# Fitting a nanobody to a DUF952 protein

A tryptophan sits on a helix near the N-terminus of our target, a DUF952 domain-containing protein from Pseudomonadota. That helix mixes hydrophobic, polar and positively charged side chains, and it formed much of the site for a nanobody design. All the structures and binding effects described here are model predictions, so experiments could tell a different story.

Target: MSKIVFKIVTVREWSKATIDGVYSGSADDRRDGFIHLSAQHQLPGTLEKHFKDKGDLVLIAFEASTLGPELKWEQSRGGDLFPHLYGNLSVSEAMWQRHLQNDENGIPRIEEEWFVC

Starting nanobody: QVQLQESGGGLVQAGGSLRLSCATSTHLSSIFAIAWFRQAPGKEREFVAVLVLSDGLTDYANSVKNRFTISRDNAKNTVYLQMNSLKPEDTAVYYCAANLLYTILKEREEYSNWGQGTQVTVSS

Backbone model:
């Protein structure tokens, strides 16, 4: 299981979380009953499938061990295991935050150097 | 590297108003949030108000809600704190601070870019 998990969030939603101290999930997360997270290798597919042509996004990194037993790795369509958090994210537990810029195809770009050390 | 300069402090009678200004050395679009803190003699610096510059979200300390308003002028790279119905307990040095990192906005420890402060004194 990955040691670091990630949330893609709009600047608007994360701005509110930075005021409140806690992030309670997107509308989809609340509908599903847990916060959808990604492992590093799952980010490209998630960005292309769900975030193409979206502006004002932030990538937030969390150490999986700090999220505790409410972090579950559960199967989705396609058979891959995805990290689901049955709880909230504490803003103070975020390891880092990166604003995402879209590439020429409208897909938010991640930089390999963000994931080293 | 963002430099901040407060102005507009002074002496005012209770019930009066002042407007503080926080001029920034960079365009406001390059800053995530600007906050105002204040420090009364013998007390720790406390949160007053915050403005998230990308989307206009604001929040205020309970002691100043409905009396203070934070606002901006992008053309002047300036954030304002309008202080109405001032009370003697509002007497403090007021500081503006910039957050560039998307971190918790009401904690003074999350700010590394501060102005020099401007004195506000409210007489009874």
């Amino acid at each position: 299981m990955s040691k670091i998990v990630f949330k893609i969030v709009t600047v608007r939603e994360w701005s509110k979380a930075t005021i409140d101290g806690v992030y309670s999930g997107s509308a989809d997360d609340r509908r599903d009953g847990f916060i959808h997270l990604s492992a590093q290798h799952q980010l490209p597919g998630t960005l292309e499938k769900h975030f193409k042509d979206k502006g004002d996004l932030v990538l937030i990194a969390f150490e999986a061990s700090t999220l505790g037993p409410e972090l579950k790795w559960e199967q989705s369509r396609g058979g891959d295991l995805f990290p689901h958090l049955y709880g909230n994210l504490s803003v103070s537990e975020a390891m880092w935050q990166r604003h995402l810029q879209n590439d020429e195809n409208g897909i938010p770009r991640i930089e390999e150097e963000w994931f080293v050390c | 590297q963002v430099q901040l300069q407060e102005s507009g402090g002074g002496l005012v009678q209770a019930g009066g108003s002042l407007r503080l200004s926080c001029a920034t050395s960079t365009h406001l679009s390059s800053i995530f949030a600007i906050a105002w803190f204040r420090q009364a003699p013998g007390k720790e610096r406390e949160f007053v108000a915050v403005l998230v510059l990308s989307d206009g979200l604001t929040d205020y300390a309970n002691s100043v809600k409905n009396r203070f308003t934070i606002s901006r002028d992008n053309a002047k790279n300036t954030v304002y704190l309008q202080m109405n119905s001032l009370k003697p307990e509002d007497t403090a040095v007021y500081y503006c601070a910039a957050n560039l990192l998307y971190t918790i906005l009401k904690e003074r420890e999350e700010y590394s870019n501060w102005g020099q402060g401007t004195q506000v004194t409210v007489s009874s």

Residues are numbered sequentially along each chain, without an antibody numbering scheme. At the start, the nanobody's F32 in CDR1 and V52, L57 and D59 in CDR2 lay along the target helix between S15 and I19. From CDR3, Y102 met the target's tryptophan, W14, while I104 rested on target V91 and S92, and L105 on target T18. In each trial, a script mutated the working design, meaning the best nanobody so far.

## Trial 1: F32I and L105F

Consider F32I with L105F, which was predicted to worsen binding sharply. F32 had rested on target S15 and T18, and L105 had shared a backbone hydrogen bond with T18. The variant could not be placed reliably on the target. Both replacements were hydrophobic, suggesting that shape mattered, though neither could be blamed alone.

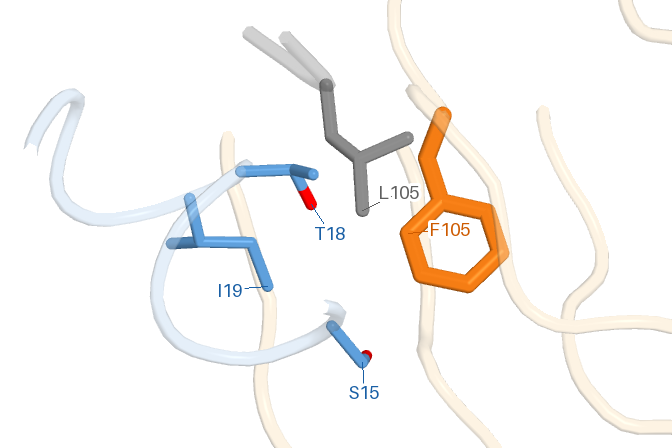
L105F near target S15, T18 and I19, with the old side chain gray, the new one orange and the target's residues blue. The close-ups each come from a single predicted structure, whose polar contacts are dashed; only those that persist from model to model count as bonds in the text.

## Trial 2: L53I and I104V

Against the working design, L53I with I104V likely tied on predicted binding. Position 53 had no lasting target contact either way, and the smaller valine at 104 still reached target V91 and S92. Neither mutation was kept.

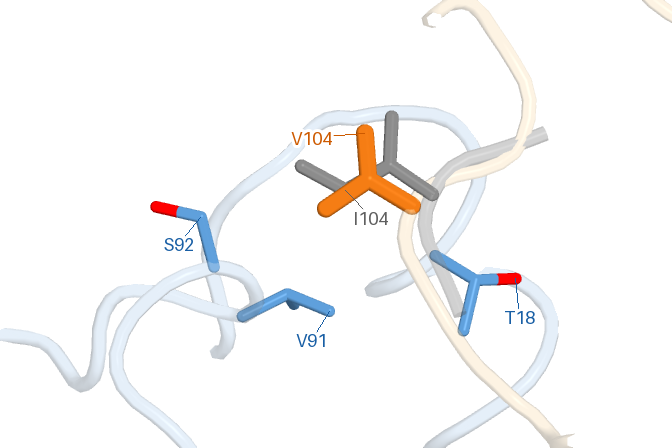
I104V beside target T18, V91 and S92.

## Trial 3: F32Y and D59S

The computed outcome of F32Y with D59S was a large loss. One mutation added a hydroxyl beside target S15 and T18, and the other shortened a side chain lying against target I19. No dependable complex emerged to show which was responsible.

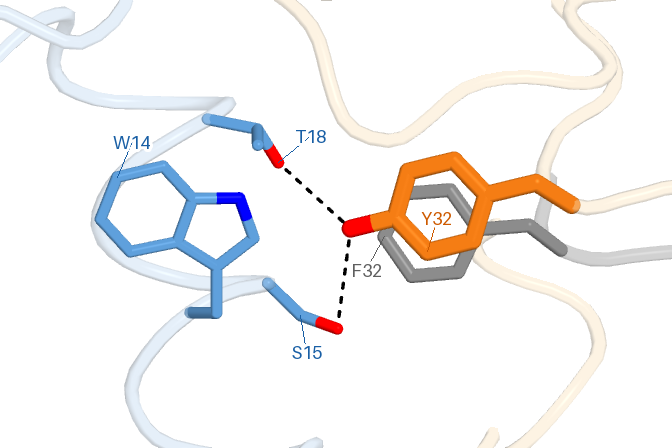
F32Y beside target W14, S15 and T18.

## Trial 4: Y102F

Versus the working design, the Y102F variant was predicted to be the weaker binder. Phenylalanine preserved the backbone hydrogen bond to target W14 and the packing on W14, V58 and Q97, and it also touched target H99. These contacts did not explain the cost of removing the hydroxyl. Tyrosine stayed.

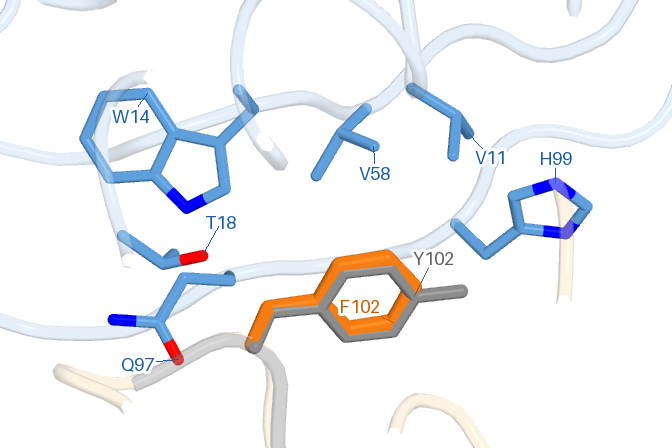
Y102F among target W14, V58, Q97 and H99.

## Trial 5: F32Y and L101A

Next came F32Y with L101A, which greatly worsened modelled binding. Y32 made hydrogen bonds to target S15 and T18, where phenylalanine had only packed, while alanine gave up L101's glancing contact with target Q97. The nanobody's Y102 gained contact with target T18 but lost its backbone hydrogen bond to W14. New hydrogen bonds were evidently no guarantee of improvement, and the pair was dropped.

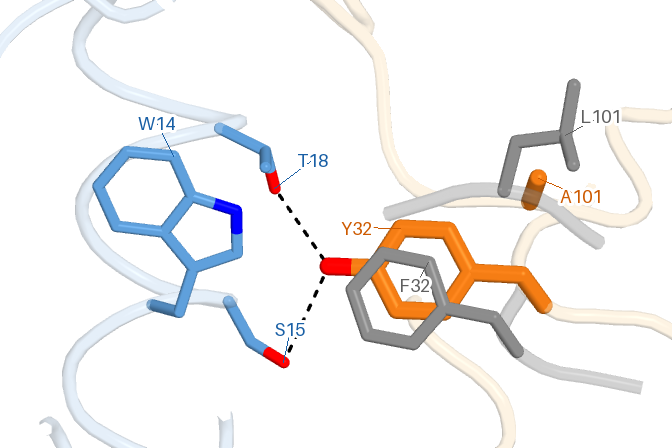
The F32Y, L101A variant near target W14, S15 and T18.

## Trial 6: L57E

Against the working design, L57E lost heavily on predicted binding. Leucine had lain against target S15 and K16, and the glutamate variant found no convincing placement. An acid beside a lysine can look attractive, but this spot may depend on nonpolar packing against the lysine's carbon chain.

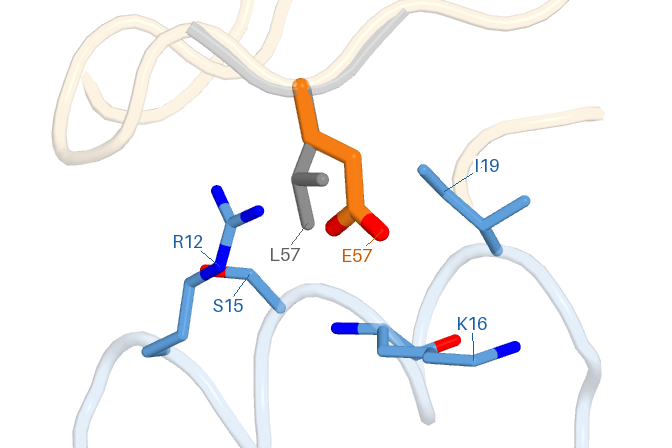
L57E laid onto the earlier design's pose, near target R12, S15, K16 and I19.

## Trial 7: I104L

For I104L, the predicted outcome was an improvement. Leucine kept isoleucine's contacts with target V91 and S92, and its neighbor L105 gained contact with target I19. Moving the side chain's branch farther from the backbone may have let the loop settle more snugly. I104L joined the working design.

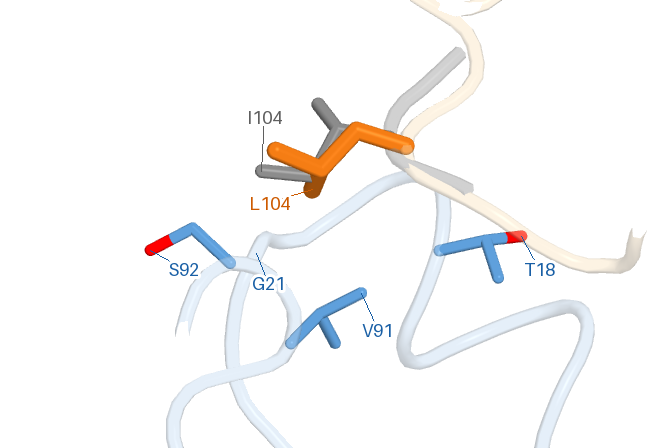
I104L among target T18, G21, V91 and S92.

## Trial 8: D59Y and Y102F

Versus the updated working design, the variant with D59Y and Y102F was expected to bind far more weakly. Position 59 still touched target I19. F102 held on to target W14 and Q97 but lost V58 and H99, and the nanobody's F32 slipped off target T18. This sparser packing may explain why the pair fared badly.

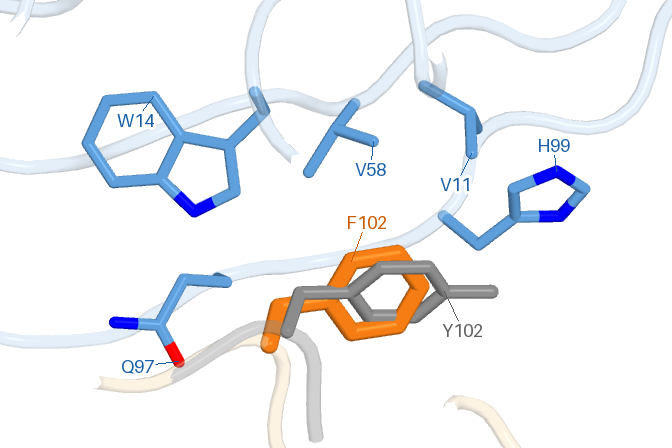
Y102F with target V11, W14, V58, Q97 and H99.

## Trial 9: Y102R

Take Y102R, which made computed binding much worse. Tyrosine had spanned target W14, V58, Q97 and H99, whereas the arginine variant had no trustworthy bound structure. A flexible, charged chain was probably a poor substitute for a flat ring on this partly hydrophobic surface.

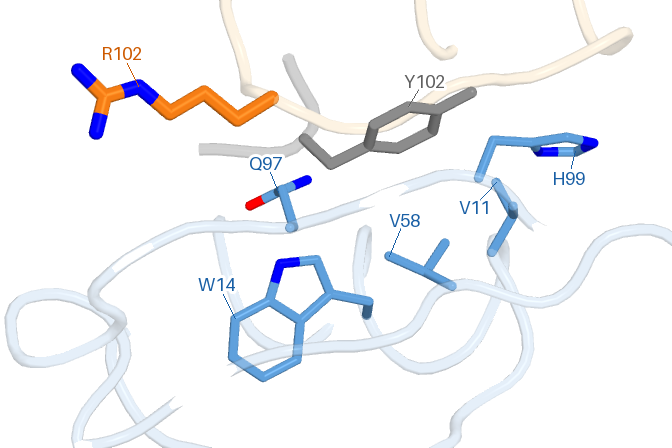
Y102R among target W14, V58, Q97 and H99.

## Trial 10: L105D

Against the working design, L105D lost by a wide margin in the predictions. Leucine had covered target T18 and I19 while its backbone bonded to that of T18. With aspartate, the nanobody's placement became uncertain. Aspartate offers the same backbone groups, so the likely trouble was lost packing and a charge beside the nonpolar I19.

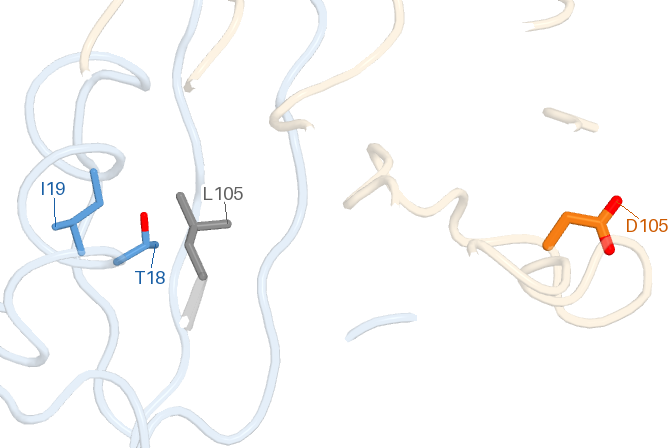
L105D overlaid on the earlier design's pose, beside target T18 and I19.

## Trial 11: D55E and L101H

The modelled result of D55E with L101H was better binding. D55 had only grazed target R12 and S15, but the longer glutamate packed against V11 and R12 and formed a salt bridge with R12. H101 lacked leucine's faint contact with target Q97, and L105 lost contact with target I19. The salt bridge was a plausible source of the gain, although neither mutation was tested alone. Both were carried forward.

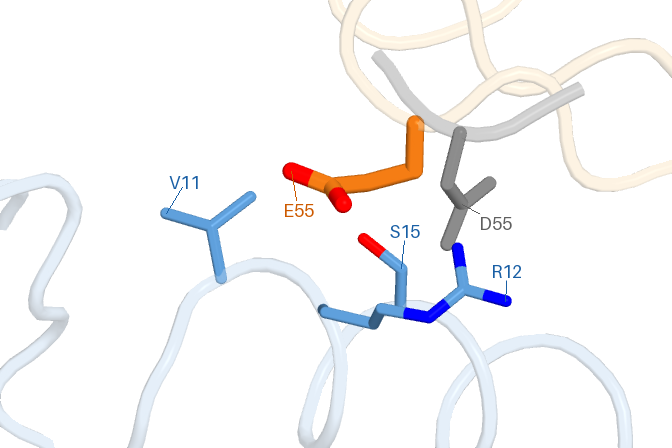
D55E beside target V11, R12 and S15.

## Trial 12: Y102F

Versus this working design, the Y102F variant was predicted to be about as good a binder. The ring traded target V11 for T18, and the backbone hydrogen bond to W14 disappeared. Elsewhere, the nanobody's V52 moved from target S15 to I19, and L104 reached target G21. Given trial 4, the hydroxyl's value seemed to depend on the surrounding sequence. Tyrosine was retained.

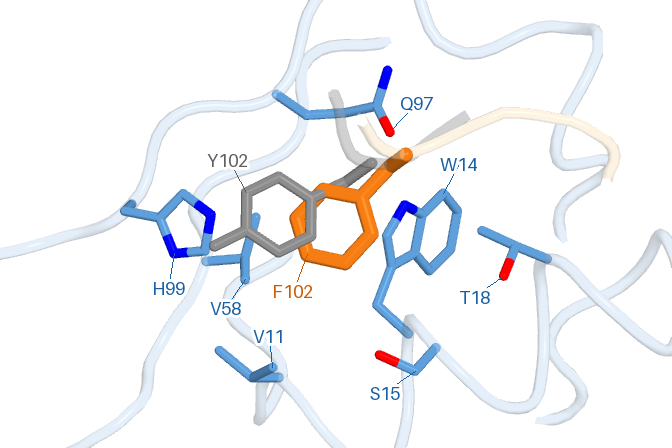
Y102F surrounded by target V11, W14, T18, V58, Q97 and H99.

## Trial 13: S54E and L57V

Consider S54E with L57V, which weakened predicted binding severely. S54 had brushed target V11, while glutamate put a negative charge near the target's D56. Valine lost leucine's packing on target S15 and K16 and only skimmed I19. Charge repulsion and shorter reach could both have contributed, and the pair was discarded.

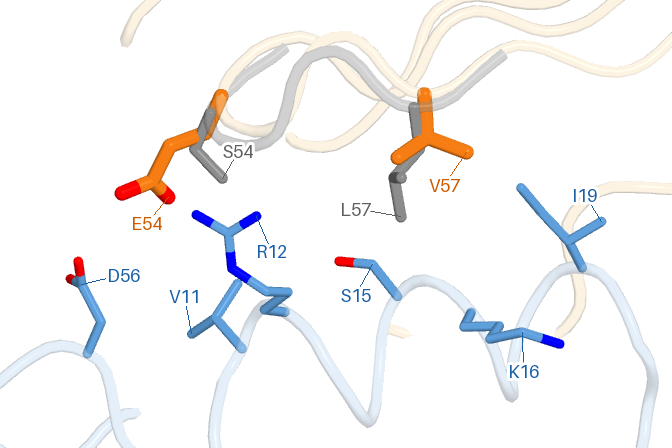
L57V and S54E with target V11, S15, K16, I19 and D56.

## Trial 14: F32Y and N99V

Against the working design, F32Y with N99V likely won on binding, according to the model. Y32 replaced simple packing with hydrogen bonds to target S15 and T18, natural partners for a hydroxyl. The nanobody's position 99 made no persistent target contact before or after. Its Y102 gained a hydrogen bond to target H99 and packing on T18, while losing V11 and the backbone bond to W14. V52 shifted from target S15 to I19.

Both mutations were kept. F32Y had appeared in two heavy losses, once with the same bonds to S15 and T18, so its partner mutation or the changes already adopted probably mattered.

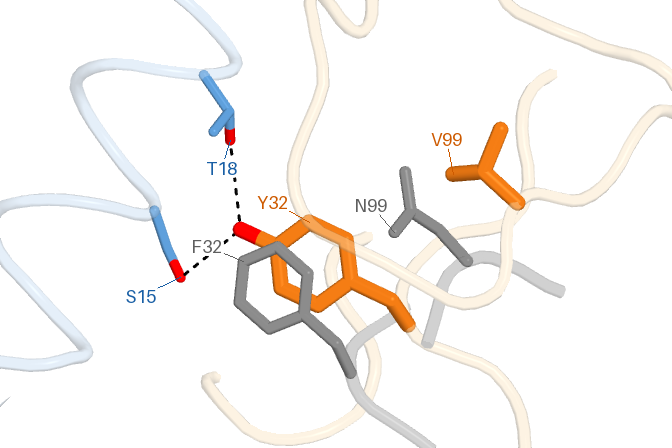
The F32Y, N99V variant near target S15 and T18.

## Trial 15: Y102N and L105I

The predicted outcome of Y102N with L105I was a steep loss. Y102 had stretched across target W14, T18, V58, Q97 and H99, and L105 had held target T18 and I19. The variant gave no reliable complex and was set aside. Losing the ring was a plausible cause, but isoleucine's branch near the bonded backbone might also have hurt.

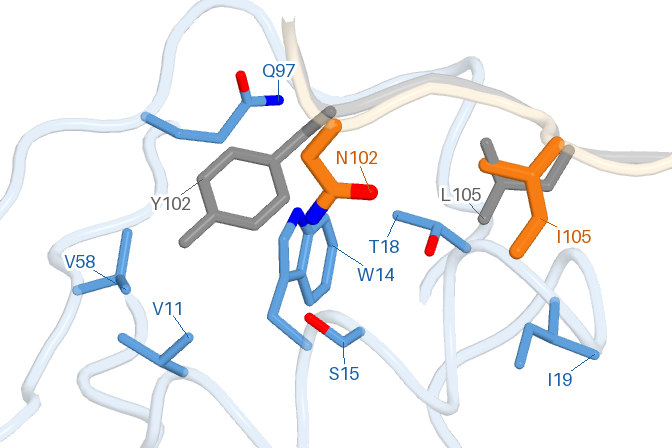
Y102N and L105I laid onto the earlier design's pose, near target W14, T18, I19, V58 and Q97.

## What this target wants

The best design came from trial 14 and carried F32Y, D55E, N99V, L101H and I104L. It was predicted to bind far better than the starting nanobody, with a confidently modelled interface.

Final nanobody: QVQLQESGGGLVQAGGSLRLSCATSTHLSSIYAIAWFRQAPGKEREFVAVLVLSEGLTDYANSVKNRFTISRDNAKNTVYLQMNSLKPEDTAVYYCAAVLHYTLLKEREEYSNWGQGTQVTVSS

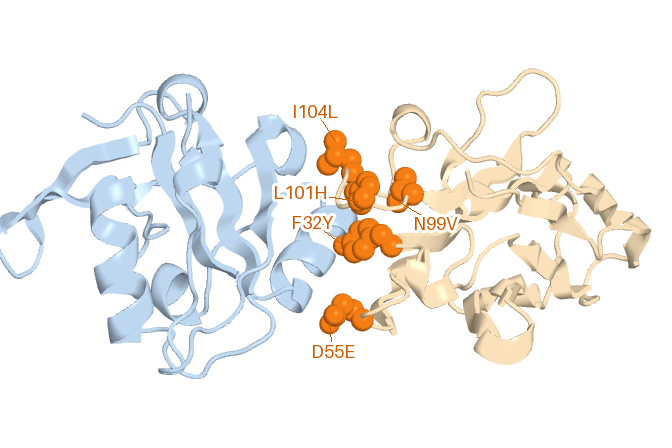
The final complex, with the target pale blue, the nanobody pale orange and side chains that differ from the start as orange spheres.

The predictions favored an aromatic ring at nanobody position 102, most consistently tyrosine, against target W14, V58, Q97 and H99. They also favored three leucines: L57 against target R12, S15 and K16, L104 against target G21 and V91, and L105 against target T18 and I19, with its backbone bonded to T18. The nanobody's V52 and D59 added packing on target I19.

The favored polar additions were glutamate at 55, reaching target R12, and tyrosine at 32, bonding to target S15 and T18. These succeeded alongside L101H and N99V respectively, so they are best treated as pairs.

The predictions argued against putting charge at the packing positions, as in L57E, Y102R and L105D. More tentatively, since the evidence came from paired mutations, they also disfavored shrinking position 57 or 102, reshaping the leucine at 105, and placing an acid near the target's D56.